Side-chain swaps in a minibinder against a glycoside hydrolase family 13 domain protein

The binder covers a surface of strands and loops on its target, a glycoside hydrolase family 13 domain protein, where tryptophan and tyrosine rings lie among polar and charged groups. All structures and outcomes here are computed rather than measured, and real binding may differ.

Target sequence: MAKQTEIPKKQAFRFTDPSAQSVQLVGDFTEWQKQAIPMHKGTGGVWTASVDLKPGMHHYLFIVDGEWCDDPECTLRVPNAYGGQNMVRKVV

Starting binder, 87 residues: DIKFQFVKKFKKLKKLLKKLKKKAGGDSEAREKIEEYEEFLSLFSGAKNDEDLEELFENLTDEKQAIATYTNNKYIKEIKKILKKLD

Predicted complex (target, then binder):
Amino acid sequence: MAKQTEIPKKQAFRFTDPSAQSVQLVGDFTEWQKQAIPMHKGTGGVWTASVDLKPGMHHYLFIVDGEWCDDPECTLRVPNAYGGQNMVRKVV
Amino acid sequence: DIKFQFVKKFKKLKKLLKKLKKKAGGDSEAREKIEEYEEFLSLFSGAKNDEDLEELFENLTDEKQAIATYTNNKYIKEIKKILKKLD
């Protein structure tokens, strides 16, 4: 049976904050802070970025005006070792 | 600088938690959250000063640094919210 895990799929990330001056996307796919991806502010204060990700589970966060934050709209969350939750993007 | 943010906010979290413990009294919901916050702080209990805390943090993987820093920020916001309700 062929695995789907090796074909990257374009994933759109969104964060809504009209008052923010900068938003960056970070995750396992950016080596966290090392290769943070700047997001682009659009109409209505909706920040976006697109990333090609392999199928599977990816952990991510946002950096909003320098502060590390979760994604308030993320519905898929798993417990982490620090008592919080990992924001998960499942790519199928 | 993620390390600087973590250390500064960790100290703030400890101060806010001390305040929450004084104001919570016997409130069971607040006491449950206090246990959650203390469990997080205990992961860094080996640090006796800021330099120890910086070293413990620097030895974490990039992912663990990110999660710890975000969790710290999240808990600070939660405590502030609870304190406002208790006022």
């Amino acid at each position: 049976m062929a695995k789907q895990t090796e074909i990257p799929k374009k994933q759109a990330f969104r964060f809504t904050d009209p008052s923010a001056q900068s938003v960056q996307l970070v995750g396992d796919f950016t080596e966290w802070q090392k290769q943070a991806i700047p997001m682009h502010k659009g109409t209505g204060g909706v920040w976006t970025a697109s990333v090609d990700l392999k199928p599977g589970m990816h952990h991510y966060l946002f950096i909003v005006d320098g502060e590390w934050c979760d994604d308030p709209e993320c519905t898929l969350r798993v417990p982490n070792a620090y008592g919080g939750q990992n924001m998960v993007r499942k790519v199928v | 600088d993620i390390k600087f943010q973590f250390v500064k906010k960790f100290k703030k979290l400890k101060k806010l938690l001390k305040k929450l413990k004084k104001k919570a009294g016997g409130d069971s919901e607040a006491r449950e959250k206090i246990e959650e916050y203390e469990e997080f702080l205990s992961l860094f209990s080996g640090a006796k000063n800021d330099e120890d805390l910086e070293e413990l943090f620097e030895n974490l993987t990039d992912e663990k640094q990110a999660i710890a820093t975000y969790t710290n920020n999240k808990y600070i916001k939660e405590i502030k919210k609870i304190l406002k309700k208790l006022d």

Binder helix 4 supplies most of the starting interface, lying across target Trp32 and Trp68 and reaching Asn80 and Tyr82. Helix 1 meets target Gln33 and the stretch from Gly66 to Trp68, while helix 2 touches target Tyr82. Each candidate introduces swaps into the parent, the best binder design up to that point.

1. Predicted engagement of the target by the p.Lys9Arg + p.Ile67Val + p.Lys77Arg variant persists essentially unchanged, and the parent is kept. Both arginines preserve the lysines' salt bridges to target Glu67, as expected when the positive charge is retained. The smaller Val67 still touches target Asn80 but no longer reaches Asn86.

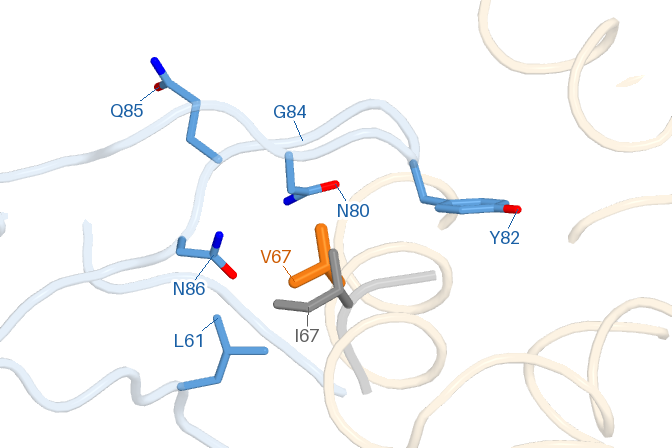
Binder p.Ile67Val, with the old side chain in gray, the new in orange, and target residues including Asn80 and Asn86 in blue. Dashes in these pictures mark polar contacts in a single prediction; some don't hold up in repeat predictions, and the text doesn't count them.

2. For the p.Phe44Ile variant, the interface is predicted to bind far worse. Binder Phe44, in helix 2, only grazes target Tyr82, yet the variant cannot be placed reliably on the target. So slight a contact does not explain the loss; the ring may support the binder's own packing.

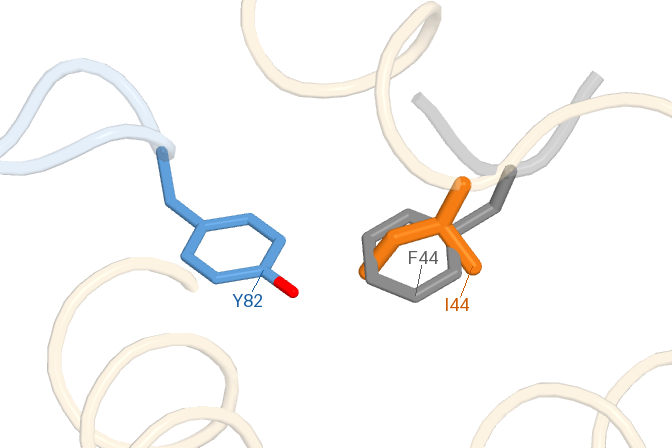
Binder p.Phe44Ile, overlaid on the parent's pose, with target Tyr82.

3. The p.Glu36Ser variant, modelled with the target, seems no different as a binder and is not retained. Neither side chain at this helix 2 position makes a lasting target contact. Elsewhere, binder Ala68 and Tyr75 gain contact with target Tyr82, binder Tyr70 shifts its hydrogen bond from the target Gln85 backbone to Asp70, and binder Gln5 releases the target Trp68 backbone.

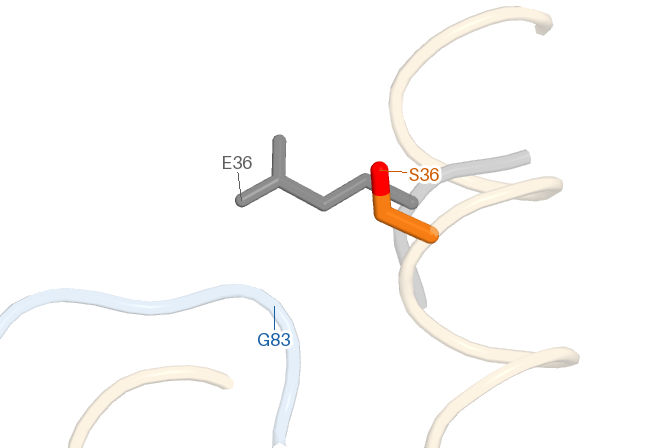
Binder p.Glu36Ser with target Gly83.

4. Compared with the parent, p.Ala66Val is predicted to reduce affinity sharply. Binder Ala66, in helix 4, rests its methyl group against target Trp32 and Trp68. With valine, no dependable binding arrangement emerges, suggesting that a branched side chain is too bulky for the space beside these rings.

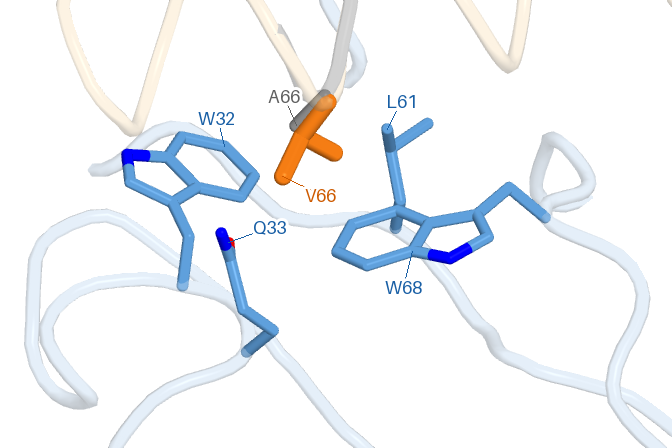
Binder p.Ala66Val, overlaid on the parent's pose, with target Trp32 and Trp68.

5. Predicted engagement by the p.Leu43Val + p.Ile67His + p.Tyr70His variant wanes greatly. Binder Val43 still meets target Tyr82, and His67 adds a hydrogen bond to target Asn86. Binder His70 keeps much of the tyrosine's packing but bonds to target Asp70 instead of the Gln85 backbone. Despite further packing around target Tyr82, hydrogen bonds to target His59 and the Trp68 backbone disappear. These losses may contribute, but no single swap can be blamed.

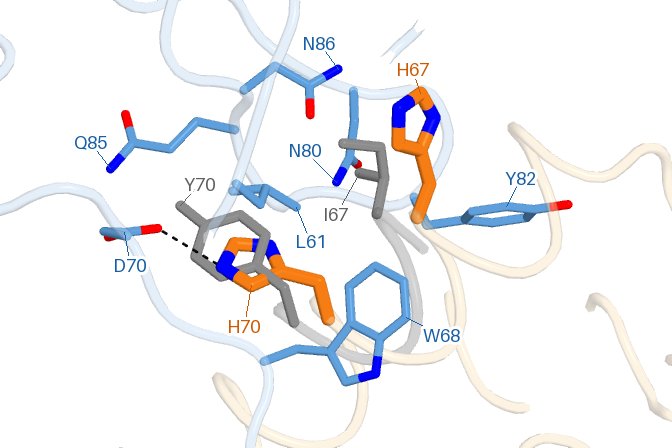
Binder p.Ile67His + p.Tyr70His with target Trp68, Asp70, Tyr82 and Asn86.

6. For the p.Phe40Leu + p.Glu63Asp + p.Ala66Glu variant, the interface is expected to bind far worse, and its geometry is uncertain. In the parent, Phe40 brushes target Tyr82, while Glu63 lies against target Trp32 and hydrogen-bonds to target His59. Crowding a charged glutamate into alanine's place beside the tryptophans is a plausible cause, consistent with candidate 4, although the other swaps may contribute.

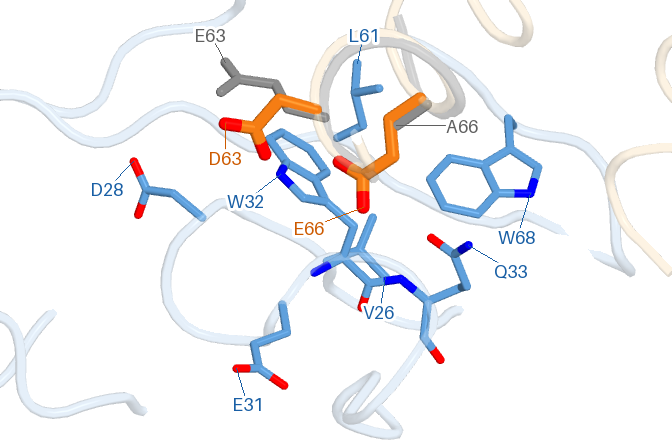
Binder p.Glu63Asp + p.Ala66Glu, overlaid on the parent's pose, with target Trp32 and Trp68.

7. The p.Asn73His variant, modelled with the target, is seemingly a stronger binder and becomes the parent. Like asparagine, this helix 4 histidine touches target Glu67 and hydrogen-bonds to the Trp68 backbone, but it also packs against Trp68. That added ring contact probably helps, since the accompanying shifts at binder Gln5, Ala68 and Tyr70 also appear in candidate 3 without benefit.

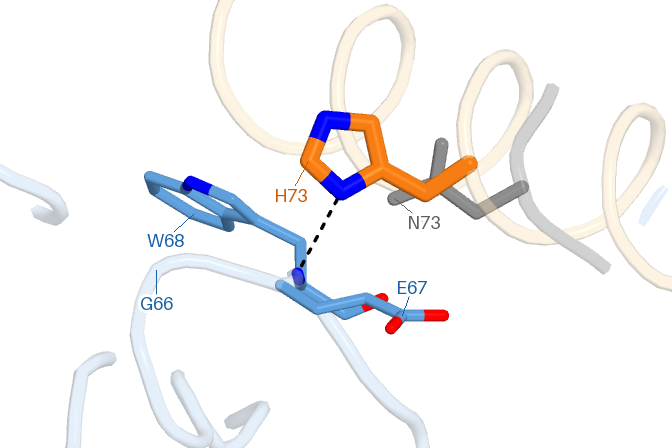
Binder p.Asn73His with target Gly66, Glu67 and Trp68.

8. Relative to the parent, p.Leu43Gln + p.Phe44Ser + p.Gln65His is predicted to reduce affinity greatly, leaving no credible docked arrangement. The parent's Leu43 and Phe44 lie against target Tyr82, and its Gln65 hydrogen-bonds to target Gln33. Polar replacements in helix 2 may strip hydrophobic support from the tyrosine, though their effect cannot be separated from that of binder His65.

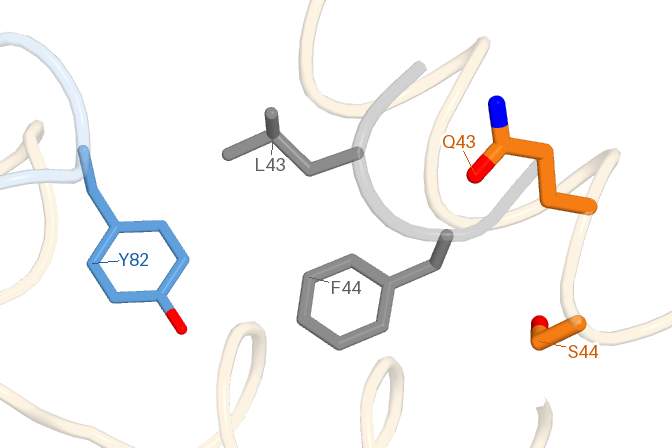
Binder p.Leu43Gln + p.Phe44Ser, overlaid on the parent's pose, with target Tyr82.

9. Predicted engagement by the p.Glu36Lys + p.Asp62Leu + p.Ile67Gln variant intensifies, and all three swaps carry forward. Binder Gln67 keeps isoleucine's contact with target Asn80 and Tyr82 and adds a hydrogen bond to the Ala81 backbone, so an amide may suit this loop. Binder Leu62 still touches target Lys34 but gives up the salt bridge and the contact with target Trp32; position 36 remains off the interface. Binder Thr71 and Tyr75 gain contacts with target Tyr82 and Gly83, respectively, while binder Glu63 releases target His59. Individual contributions are unresolved.

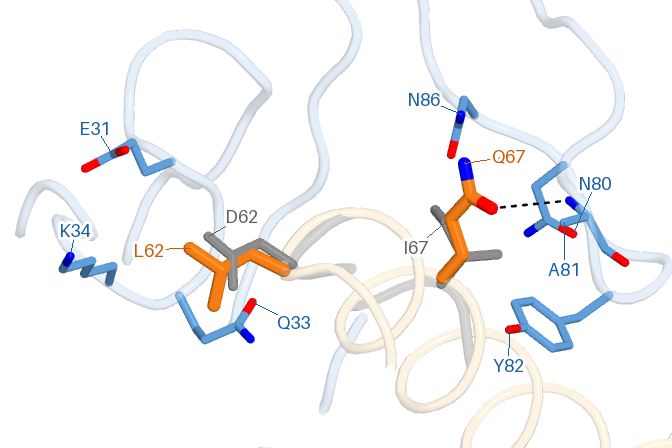
Binder p.Asp62Leu + p.Ile67Gln with target Lys34, Asn80, Ala81 and Tyr82.

10. For the p.Ile2Lys + p.Ala66Glu + p.Gln67Asn variant, the interface is computed to bind far worse, with no well-defined placement. Charges replace nonpolar side chains that touch target Trp32, Gln33 and Trp68, and the shorter Asn67 might not reach target Ala81. Glutamate at binder position 66 is again a suspect, but is not tested alone.

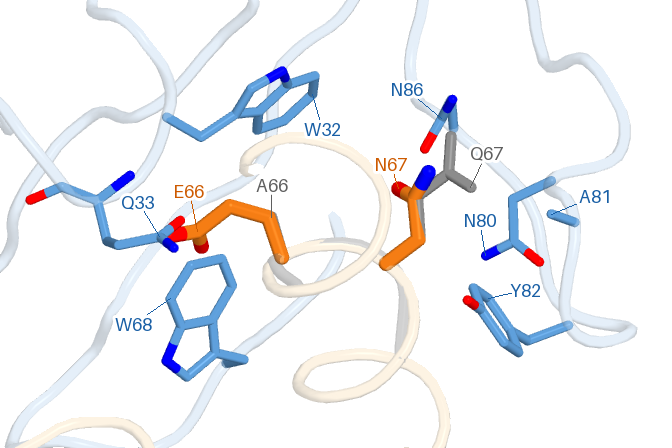
Binder p.Ala66Glu + p.Gln67Asn, overlaid on the parent's pose, with target Trp32, Trp68 and Ala81.

11. The p.Lys64Asp variant, modelled in the complex, seems to bind about as well as the parent, which stays. Either residue at this helix 4 position rests against target Tyr82, suggesting that the sign of the charge matters little here. Binder Gln67 moves its hydrogen bond from the target Ala81 backbone to Asn80.

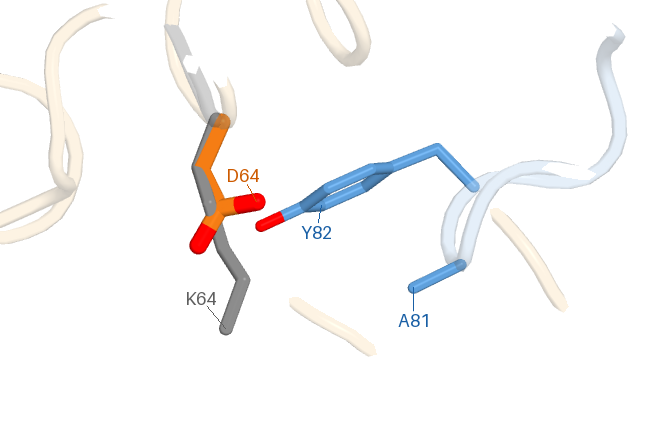
Binder p.Lys64Asp with target Ala81 and Tyr82.

12. Compared with the parent, p.Leu43His + p.Thr71Val + p.Lys77Arg is predicted to enhance affinity, and this candidate becomes the parent. Binder Lys77 has by now no persistent target contact, whereas Arg77 forms a salt bridge with target Glu67 and a hydrogen bond to the Trp68 backbone. Binder His43 and Val71 maintain packing against target Tyr82, although valine forfeits threonine's bond to target Asn80. Binder His73 gains a hydrogen bond to target Glu67, and binder Tyr70 loses its bond to target Asp70. Arginine's reach may explain the gain, but it is not isolated here, and candidate 1 includes it without net benefit.

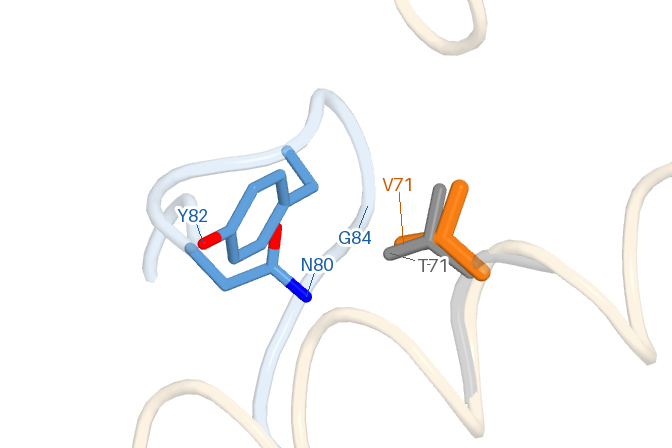
Binder p.Thr71Val with target Asn80, Tyr82 and Gly84.

13. Predicted engagement by the p.Leu62Tyr + p.Glu63Leu + p.Lys64Met variant wanes steeply, and its position on the target is unresolved. In the parent, these consecutive helix 4 residues touch target Lys34, Trp32 and Tyr82, respectively. Added bulk or lost polarity could unsettle this stretch, but the contacts do not identify a cause.

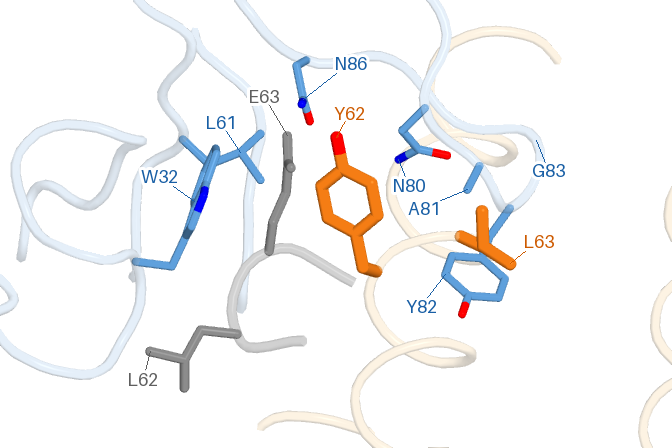
Binder p.Leu62Tyr + p.Glu63Leu, overlaid on the parent's pose, with target Trp32 and Tyr82.

14. For the p.Ile2Val + p.Ala66Ser + p.His73Ile variant, the interface is predicted to bind worse. Binder Val2 touches target Trp68 as well as Gln33, and the small Ser66 stays against the tryptophans while adding hydrogen bonds to target Gln33 and Trp68. Binder Ile73 keeps histidine's packing but cannot reproduce its hydrogen bonds to target Glu67 and the Trp68 backbone, which binder Arg77 also releases. These losses plausibly outweigh the gains, though the swaps are not separated.

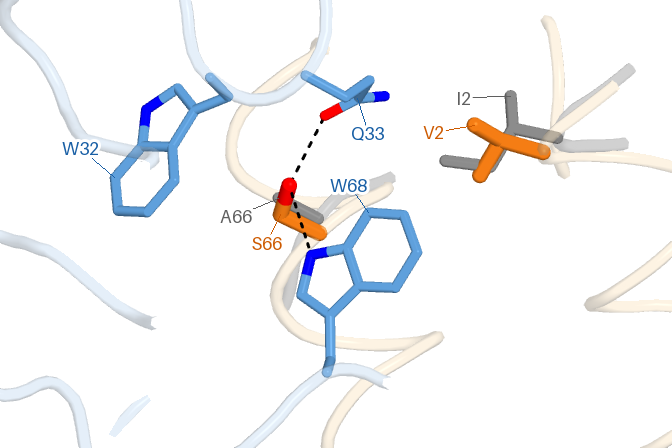
Binder p.Ile2Val + p.Ala66Ser with target Trp32, Gln33 and Trp68.

15. The p.Arg77Thr variant, modelled with the target, is seemingly a weaker binder. Short, uncharged threonine loses both the salt bridge to target Glu67 and the bond to the Trp68 backbone. Binder His73 also loses its hold on target Trp68, suggesting that arginine steadies its helix 4 neighbour as well as making contacts of its own.

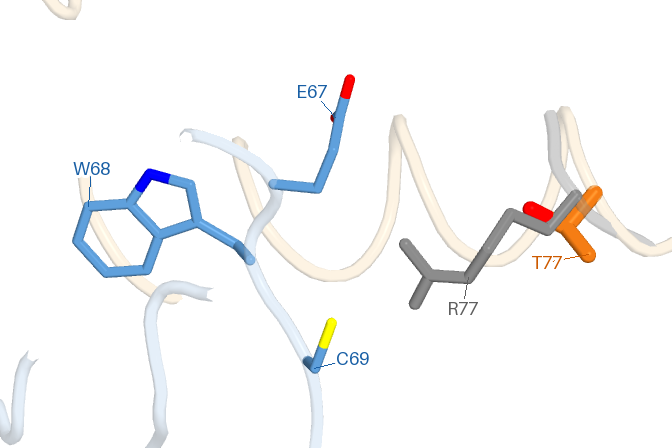
Binder p.Arg77Thr with target Glu67, Trp68 and Cys69.

16. Relative to the parent, p.Leu62Ala + p.Lys64Leu + p.Tyr70Arg is predicted to reduce affinity severely, and no reliable complex emerges. The parent's Tyr70 spreads across target Leu61, Trp68, Cys69 and Asp70, a patch that flexible, charged arginine may fill poorly. The swaps at binder positions 62 and 64, which face target Lys34 and Tyr82, may add to the loss.

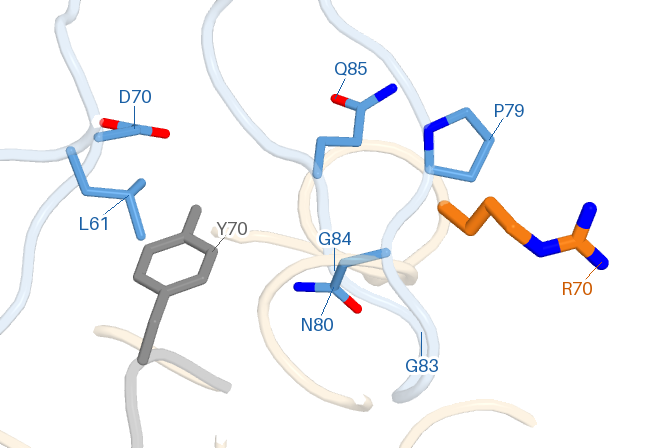
Binder p.Tyr70Arg, overlaid on the parent's pose, with target Leu61, Asp70 and Gln85.

17. Predicted engagement by the p.Glu63Gln + p.Thr69Val + p.Tyr75Thr variant persists at about the same level, and the parent is kept. Binder Gln63 and Val69 resemble their predecessors in shape and preserve packing against target Trp32 and Trp68, respectively. Binder Thr75 lacks tyrosine's hydrogen bond to the target Gly83 backbone, which appears dispensable in this combination.

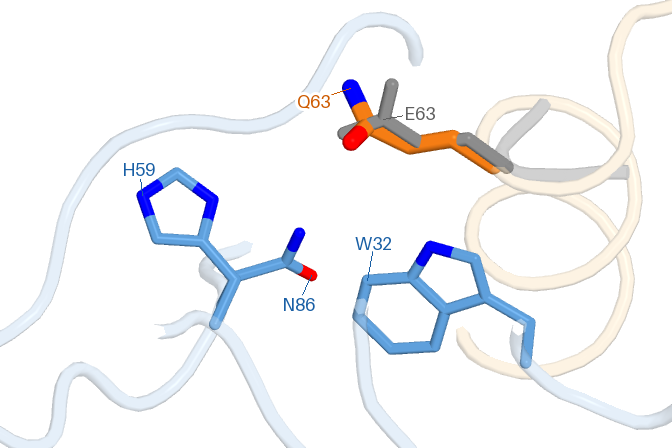
Binder p.Glu63Gln with target Trp32, His59 and Asn86.

18. For the p.Ile2Leu variant, the interface is expected to bind much as before, and the swap is not retained. This helix 1 leucine keeps isoleucine's contact with target Gln33 and also reaches Trp68. The two similarly sized hydrophobic side chains seem interchangeable here.

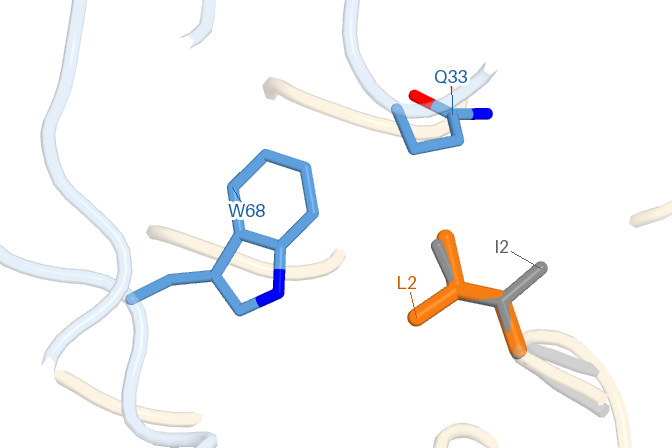
Binder p.Ile2Leu with target Gln33 and Trp68.

The best design overall is candidate 12, which differs from the start by p.Glu36Lys + p.Leu43His + p.Asp62Leu + p.Ile67Gln + p.Thr71Val + p.Asn73His + p.Lys77Arg. It is predicted to bind far better than the starting binder, and its interface is modelled with confidence.

Final binder sequence: DIKFQFVKKFKKLKKLLKKLKKKAGGDSEAREKIEKYEEFLSHFSGAKNDEDLEELFENLTLEKQAQATYVNHKYIREIKKILKKLD

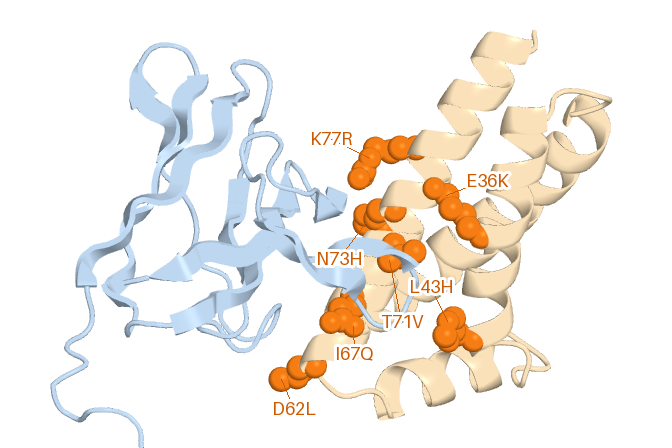
The whole final complex, with the target in pale blue, the binder in pale orange and side chains that differ from the start as orange spheres.

Against this target, the predictions favor an interface carried by binder helix 4. They favor a very small residue at binder position 66, preferably alanine, against target Trp32 and Trp68. Histidine at 73 and arginine at 77 supply hydrogen bonds and a complementary charge to target Glu67 and the Trp68 backbone. On evidence from combined swaps only, they also favor tyrosine at binder position 70, over target Leu61 and Trp68, and glutamine at 67, beside the target's Asn80 to Tyr82 loop. Around target Tyr82, the favored design places rings from helix 2 (Phe40, His43 and Phe44) together with Ala68 and Val71 from helix 4.

The predictions tolerate similarly sized replacements at binder positions 2, 63 and 69, and larger changes at 36, 64 and 75. They disfavor added bulk at 66, isoleucine in place of Phe44 and a short neutral residue at 77. Less certainly, they disfavor replacing binder Tyr70, removing the hydrogen-bonding groups at 73, or making positions 62 to 64 all bulky and hydrophobic.